Scientist: The target is an excisionase-family DNA binding domain from Cetobacterium: MKKSFIKEHLGGKNDLITVAELSDALLISKKTVYRMIKNNKVDSIKLGGYYAIKTSSAKKLIKGGI

The starting nanobody, numbered sequentially along its chain, is: EVQLVESGGGLVQPGGSLRLSCAASGFTDPIIYVGWFRQAPGQEREFVALIVILVDFLDYEDSAKGRFTISRDNAKNTVYLQMNSLKPEDTGVYFCAALTYSSRTGEVSKYWGQGTQVTVSS

The two are predicted to dock like this:
């Protein structure tokens, strides 16, 4: 079992995470993360050639919070 | 003990339907998502569908979209995969997976069922 990157990133010190970081943290594909962005399930901003995800919106994916 | 138990697999003709069930028991941490994955002989386990529980987001791999439907019954702690318009390329062992998060430890844990065989053949 993969122990979590999530506490470090979603636990409050970073305002943004990358698609790759969320994909790794949740053990889901980058495609699924992009589809969540497209369907407004997480909030993102585009920074040049990549997306960054607002950490506060990613917390909605997990109950009990960080 | 945490368990995921798949059922509902079988042999069907092309164009047929099956409904898979994934019954979850023993979970004490919240489930972030439940997903279905499949593995054909000699191939890697491939994503089919998942549901992200708290935001009610359903995701499908491209070939499943429009044919498969993932759903859940919270009262039974069960997730379903309704598979319609089945094709021979859908043949494989279908695995249920669940991802949990512990706010006590910050740990993510992934659990797998034993799998159920789906065979689509004339």
């Amino acid at each position: 079992m993969k122990k979590s990157f999530i506490k470090e990133h979603l636990g409050g010190k970073n305002d943004l995470i990358t698609v790759a970081e969320l994909s790794d943290a949740l053990l889901i594909s980058k495609k699924t993360v992009y589809r969540m962005i497209k369907n407004n399930k997480v909030d993102s901003i585009k920074l040049g050639g990549y997306y960054a995800i607002k950490t506060s919106s990613a917390k909605k994916l997990i109950k009990g919070g960080i | 003990e945490v368990q995921l138990v798949e059922s509902g697999g079988g042999l069907v003709q092309p164009g047929g339907s099956l409904r898979l069930s994934c019954a979850a028991s023993g979970f004490t941490d919240p489930i972030i998502y439940v997903g279905w994955f499949r593995q054909a002989p000699g191939q890697e386990r491939e994503f089919v569908a998942l549901i992200v529980i708290l935001v009610d987001f359903l995701d499908y791999e491209d070939s499943a979209k429009g044919r498969f439907t993932i759903s859940r019954d919270n009262a039974k702690n069960t997730v379903y995969l309704q598979m319609n318009s089945l094709k021979p390329e859908d043949t494989g062992v279908y695995f249920c997976a669940a991802l949990t998060y512990s706010s006590r430890t910050g740990e993510v844990s992934k659990y797998w069922g034993q799998g159920t065989q789906v065979t689509v053949s004339s």

Colleague: All structures and changes in binding here are computed, not measured.

Scientist: The first variant has V55W and L99P. Binder Val55, in CDR2, touches target Lys41, Lys60 and Leu61, and its backbone hydrogen-bonds to that Lys41. Binder Leu99, in CDR3, rests on target Leu26 and Leu27. Should I expect a boost in binding?

Colleague: No, expect a steep decline. The variant has no reliable predicted placement on the target. Tryptophan may be too bulky, or proline may distort the base of CDR3.

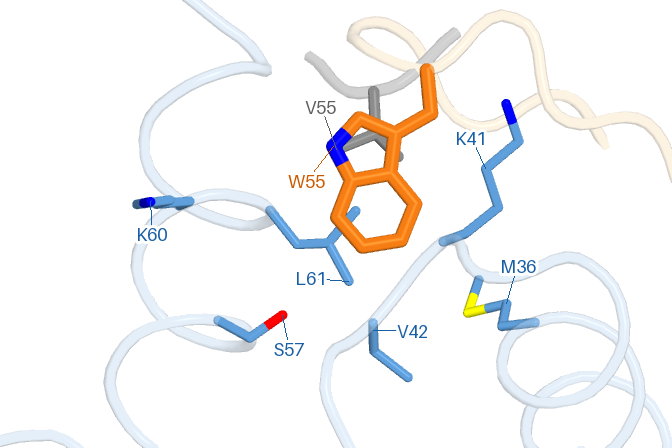
V55W near target Lys41, Lys60 and Leu61, with the old side chain gray, the new one orange and target residues blue. Each close-up shows one of several predicted models, with close polar atoms joined by dashes; some don't hold up in repeat predictions, and the text doesn't count them.

Scientist: Back on the starting design, take Y33N and E107R. Binder Tyr33, in CDR1, hydrogen-bonds to the backbone of target Leu26 and Leu27 and touches Ile28. Binder Glu107, in CDR3, forms a salt bridge with target Lys3. How does this variant fare?

Colleague: It is predicted to fare worse, with an uncertain binding mode. Either the shorter reach at 33 or the charge reversal at 107 could contribute.

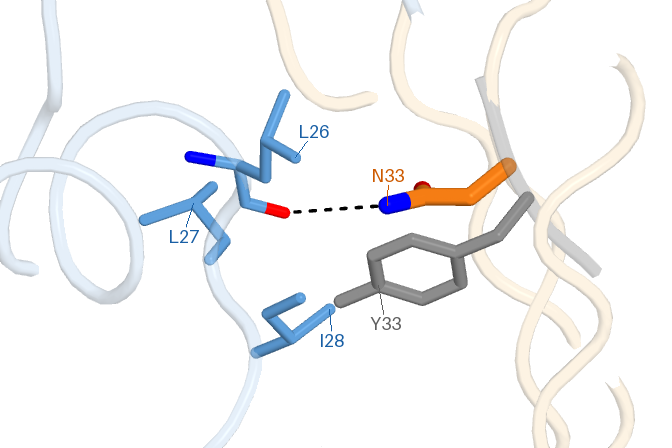
Y33N beside target Leu26, Leu27 and Ile28.

Scientist: Y33L replaces the same tyrosine, alongside D59E. Binder Asp59, in CDR2, hydrogen-bonds to target Thr32 and forms a salt bridge with target Arg35. What is the pair likely to do to binding?

Colleague: Likely diminish it greatly, and no dependable complex emerges. Leucine's side chain cannot hydrogen-bond, while glutamate keeps the charge but may carry it too far out.

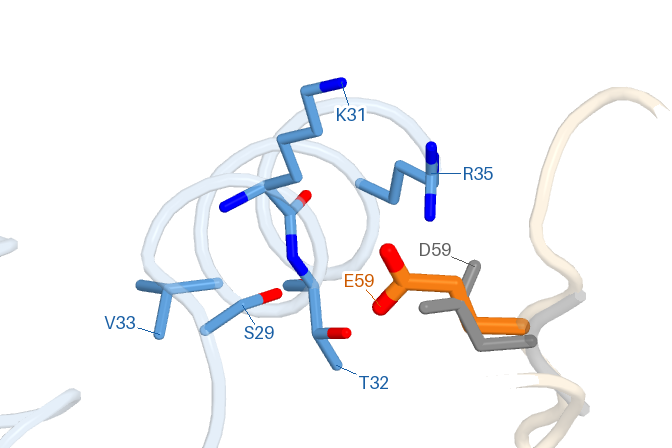
D59E overlaid on the earlier design's pose, near target Thr32 and Arg35.

Scientist: Now D59E comes with K110E. Binder Lys110, in CDR3, only grazes target Met1 and Leu27. Is binding tighter or looser?

Colleague: Far looser than the start, by prediction, with the placement unresolved. Two losses sharing D59E suggest that aspartate's length matters, though neither isolates it.

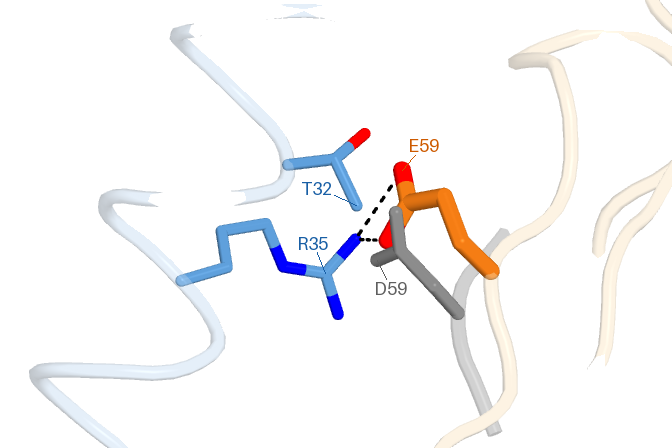
D59E beside target Thr32 and Arg35.

Scientist: Consider I32V with E107R. Binder Ile32, in CDR1, lies against target Leu26 and Ile62, and binder Glu107 pairs with target Lys3. Is this an upgrade?

Colleague: Yes, a predicted upgrade, and both substitutions carry forward. Binder Val32 keeps only target Ile62, and binder Arg107 lies against target Phe5. Binder Leu50 also gains target Ile28, and binder Leu54 gains target Leu61. The hydrophobic surfaces may settle together better, although neither substitution can take sole credit. The salt bridge to target Lys3 appears dispensable, which points to Y33N as the problem in the earlier pairing.

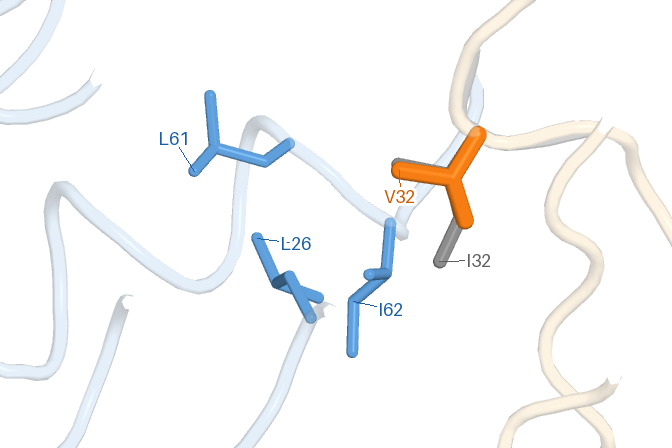
I32V near target Leu26, Leu61 and Ile62.

Scientist: On that design come L50Y and R104E. Binder Leu50, in CDR2, contacts target Ile28 and Thr32, while binder Arg104, in CDR3, just brushes target Lys7. Is binding impaired?

Colleague: Yes, severely, in the prediction, and no clear binding mode remains. Tyrosine may crowd the interface, though the charge reversal could also matter.

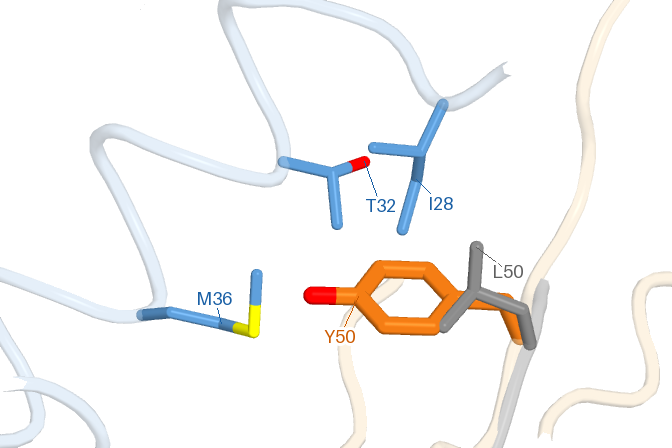
L50Y overlaid on the earlier pose, near target Ile28, Thr32 and Met36.

Scientist: Next are Y33F and G106S. Binder Tyr33 bonds to the backbone of target Leu26 and Leu27, and binder Gly106, in CDR3, makes a backbone-to-backbone hydrogen bond with target Ile6. Should I expect a boost?

Colleague: No, expect a large decline, without a trustworthy structure. Phenylalanine lacks the hydrogen-bonding hydroxyl, and serine may resist a loop shape that glycine allows. Either could be responsible.

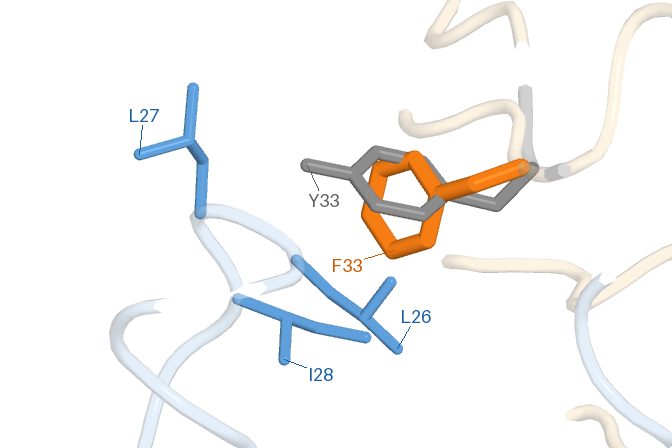
Y33F overlaid on the earlier pose, beside target Leu26, Leu27 and Ile28.

Scientist: How does L50Y fare alone, replacing the leucine against target Ile28 and Thr32?

Colleague: It is predicted to fare far worse than the best design so far, again with no settled placement. So this substitution suffices for a large loss without R104E. The space probably suits an aliphatic side chain better than a long, rigid ring with a polar tip.

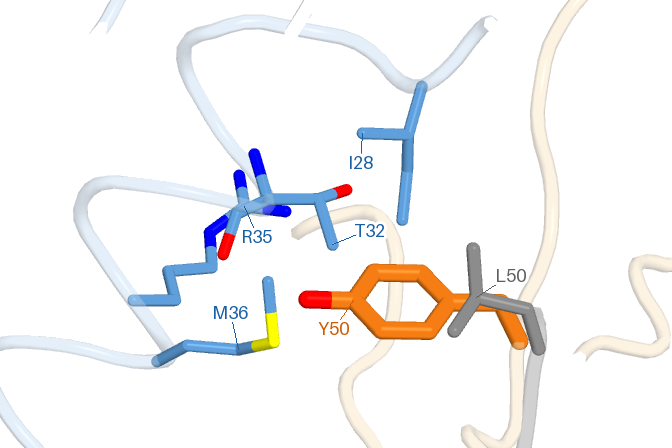
L50Y overlaid on the earlier pose, near target Ile28, Thr32, Arg35 and Met36.

Scientist: L50N changes that leucine again, and V55M replaces the valine against target Lys41, Lys60 and Leu61. What are they likely to do to binding?

Colleague: Likely diminish it sharply. The new contacts are uncertain, but asparagine would put a polar amide against hydrophobic target Ile28, and methionine may be too long for valine's place.

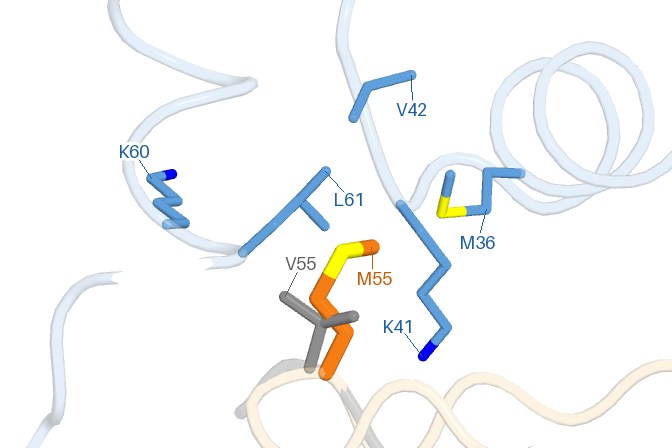
V55M overlaid on the earlier pose, near target Lys41, Lys60 and Leu61.

Scientist: Y33M replaces the tyrosine along target Leu26 to Ile28, and R104Q the arginine skimming target Lys7. Is binding tighter or looser?

Colleague: Much looser is the prediction, with no convincing complex. Since binder Arg104 makes so little contact, I suspect that this design relies on Tyr33, though the pair doesn't prove it.

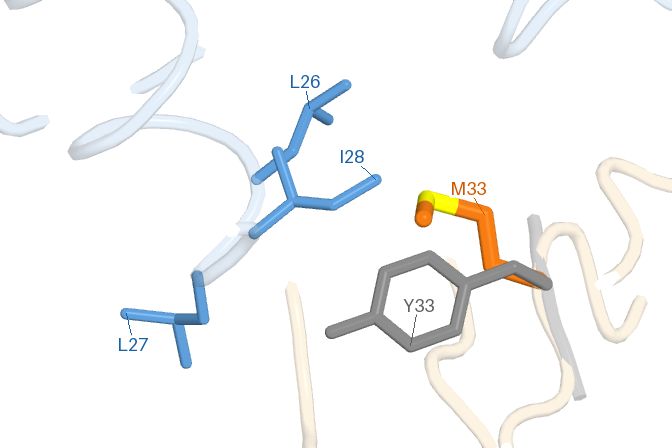
Y33M overlaid on the earlier pose, beside target Leu26, Leu27 and Ile28.

Scientist: V55M with R104F revisits the valine by target Lys41, Lys60 and Leu61 and the arginine near target Lys7. Is that an upgrade?

Colleague: No, a large predicted downgrade, with the binding mode undetermined. Every variant enlarging binder Val55 fares poorly, which suggests limited room, but each carries a second substitution.

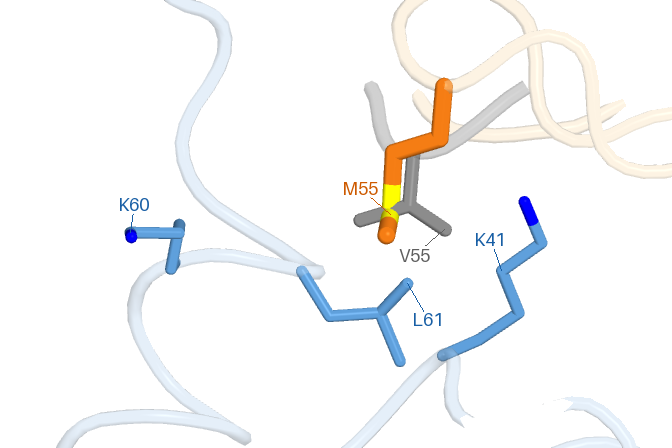
V55M beside target Lys41, Lys60 and Leu61.

Scientist: Now take L54K and L99K. Binder Leu54, in CDR2, touches target Leu61, Ile62 and Lys63, and binder Leu99 touches target Leu26 and Leu27. Is binding impaired?

Colleague: Yes, it is expected to be heavily impaired, and the binder cannot be placed reliably. Both lysines bring charge to hydrophobic patches, where shedding water is probably costly. Nearby target lysines may also repel binder Lys54.

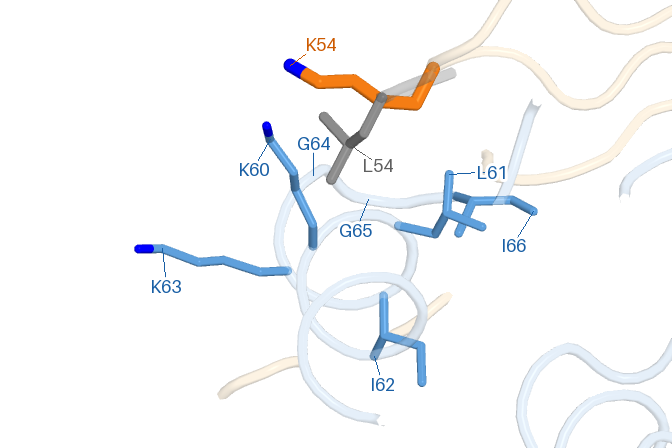
L54K beside the target stretch from Lys60 to Ile66.

Scientist: Y33N and L99N replace two residues that both contact target Leu26 and Leu27. Should I expect a boost?

Colleague: No, expect a major decline. There is no firm structure to interpret, but two small polar amides may be poor partners for this leucine-rich surface.

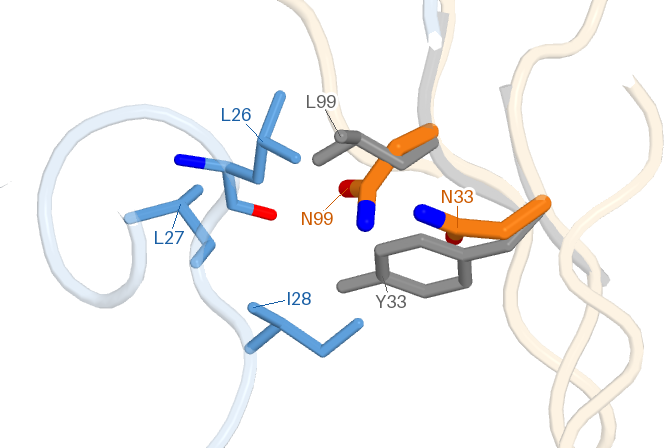
Y33N and L99N overlaid on the earlier pose, near target Leu26, Leu27 and Ile28.

Scientist: L99A alone shortens that same leucine against target Leu26 and Leu27. How does it fare?

Colleague: It is predicted to fare better, and joins I32V and E107R in the best design so far. Binder Ala99 has no consistent target contact, but binder Val108 now reaches target Leu26, and the backbone of binder Gly106 hydrogen-bonds to target Ser4. Alanine may make room for CDR3 to settle, without the charge, polarity or backbone constraint of lysine, asparagine or proline.

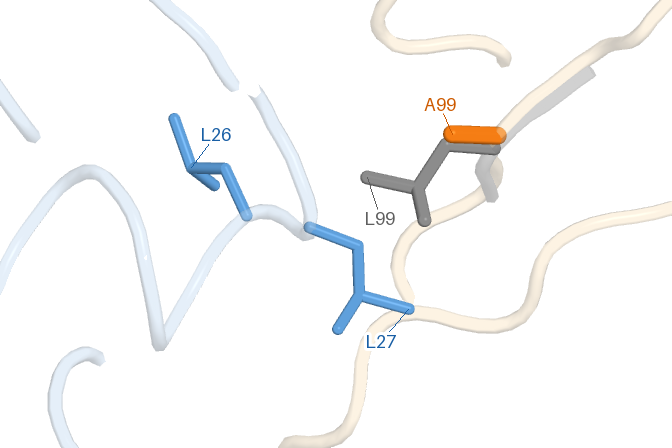
L99A near target Leu26 and Leu27.

Scientist: Next come F57Y and R107K. Binder Phe57, in CDR2, sits against target Arg35, Met36, Asn39 and Lys41, while binder Arg107 now only brushes target Ser4. What are they likely to do to binding?

Colleague: Likely diminish it greatly. Yet binder Tyr57 keeps the same partners, and binder Lys107 lightly touches target Lys3 and Ser4. The bond from binder Gly106 to target Ser4 disappears, but the contacts don't explain so large a loss.

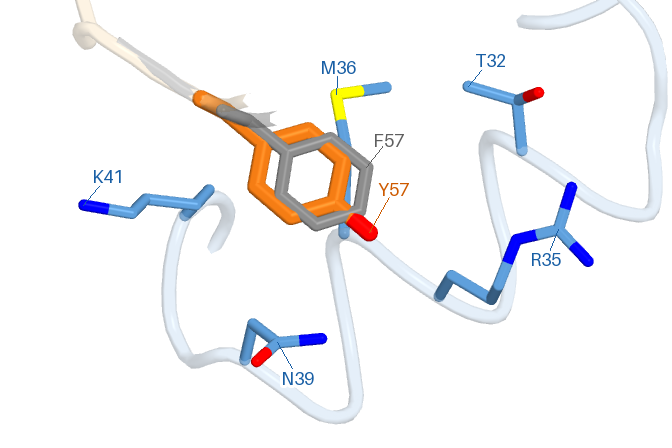
F57Y among target Arg35, Met36, Asn39 and Lys41.

Scientist: K110R replaces a lysine that scarcely reaches target Leu27. Is binding tighter or looser?

Colleague: Neither; it is predicted to bind about as well, so Lys110 stays. Binder Arg110 lies against target Leu27 and hydrogen-bonds to its backbone, while binder Gly106 loses its bond to target Ser4. The changes may offset each other, or both may matter little.

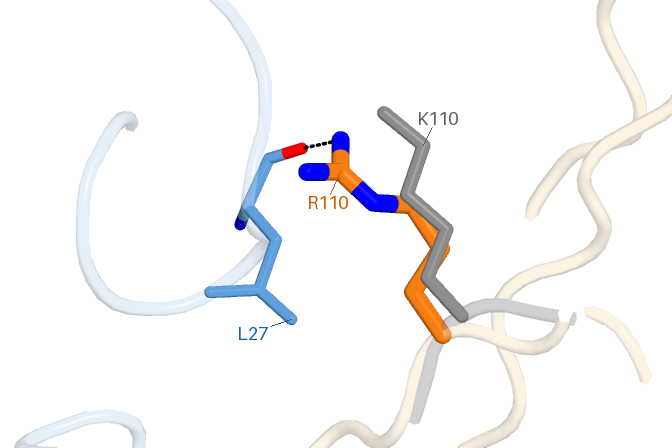
K110R beside target Leu27.

Scientist: Consider I31W and L54A. Binder Ile31, in CDR1, has no persistent target contact, and binder Leu54 touches target Leu61, Ile62 and Lys63. Is this an upgrade?

Colleague: Yes, a computed upgrade, and both are kept. Binder Trp31 rests on target Ile66 and makes a backbone-to-backbone hydrogen bond with target Gly64. Binder Ala54 retains only target Leu61. Binder Pro30, Val32 and Tyr33 gain packing against target Lys63, Leu26 and Leu27, respectively.

In exchange, binder Tyr33 and Gly106 lose their hydrogen bonds to target Leu26 and Ser4, and binder Leu50 leaves target Thr32. Adding bulk at 31 while removing it at 54 may let the target's C-terminal tail lie against CDR1, but the two effects cannot be separated.

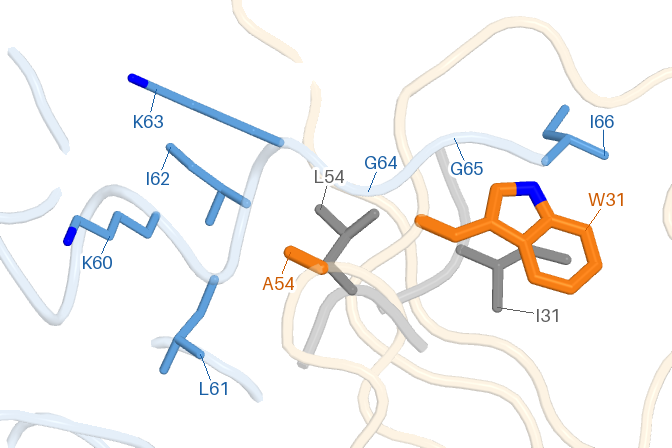
L54A and I31W along the target stretch from Lys60 to Ile66.

Scientist: Now Y33N comes alone. Here binder Tyr33 touches target Leu27 and Ile28 and bonds to the backbone of that Leu27. Is binding impaired?

Colleague: No, it is predicted to be roughly preserved, and the best design so far keeps Tyr33. Binder Asn33 hydrogen-bonds to the backbone of target Leu26. Binder Trp31 loses target Gly64 and Ile66, and binder Val32 loses target Leu26, with little apparent cost. The amide may stand in for tyrosine's hydroxyl. The earlier Y33N variants have different backgrounds and second substitutions, so tolerance here probably depends on context.

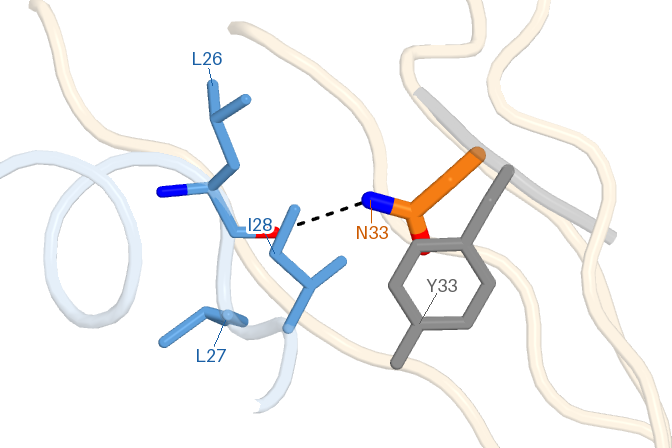
Y33N near target Leu26, Leu27 and Ile28.

Scientist: Take P30S and V32M, both in CDR1. Binder Pro30 touches target Lys63, and binder Val32 touches target Leu26 and Ile62. Should I expect a boost?

Colleague: No, expect a decline. Binder Ser30 hydrogen-bonds to the backbone of target Ile62, and binder Met32 keeps valine's partners, so the contacts offer no clear cause. Replacing two constrained residues with more flexible ones may make the loop costlier to order.

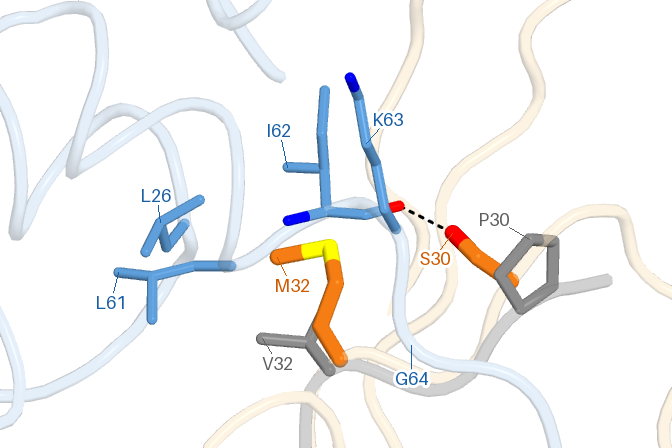
V32M and P30S near target Leu26, Ile62 and Lys63.

Scientist: Which design is best overall?

Colleague: The one carrying I31W, I32V, L54A, L99A and E107R. Its interface is modelled with confidence, and it is predicted to bind far better than the start: EVQLVESGGGLVQPGGSLRLSCAASGFTDPWVYVGWFRQAPGQEREFVALIVIAVDFLDYEDSAKGRFTISRDNAKNTVYLQMNSLKPEDTGVYFCAAATYSSRTGRVSKYWGQGTQVTVSS

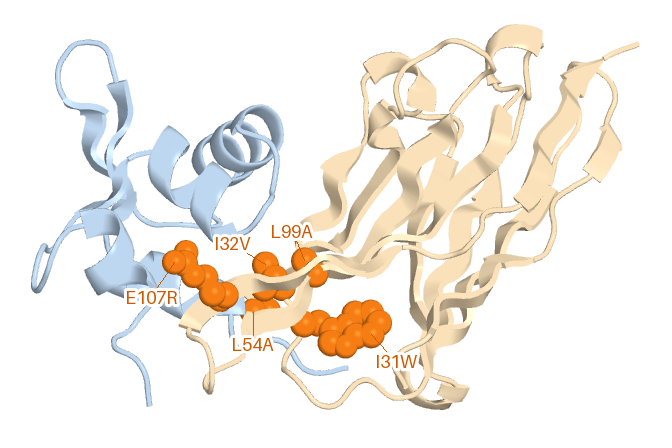
The whole final complex, with the target pale blue, the binder pale orange and side chains that differ from the start as orange spheres.

Scientist: What does this target want from a binder?

Colleague: The predictions favor closely fitted hydrophobic contact with target Leu26 to Ile28, Met36, Leu61 and Ile62. In the binder's CDR2, that means aliphatic Leu50, compact Val55 and aromatic Phe57, with short, acidic Asp59 meeting target Thr32 and Arg35. In CDR1, they favor Pro30 and a large aromatic at 31 by the target's tail, a compact hydrophobe at 32, and a side chain at 33 that can hydrogen-bond to the target backbone. In CDR3, binder Tyr101 and Val108 cover target Ile62 and the Leu26–Leu27 pair, respectively. Small alanine is favored at binder position 99, and at 54 when paired with Trp31.

The clearest thing to avoid is tyrosine at binder position 50. Paired substitutions also argue, less firmly, against bulk at 55, glutamate at 59, tyrosine at 57, lysine at 54, and proline or polar residues at 99. An extra hydrogen bond alone need not improve predicted binding, while trimming a side chain can, apparently by letting its neighbors fit.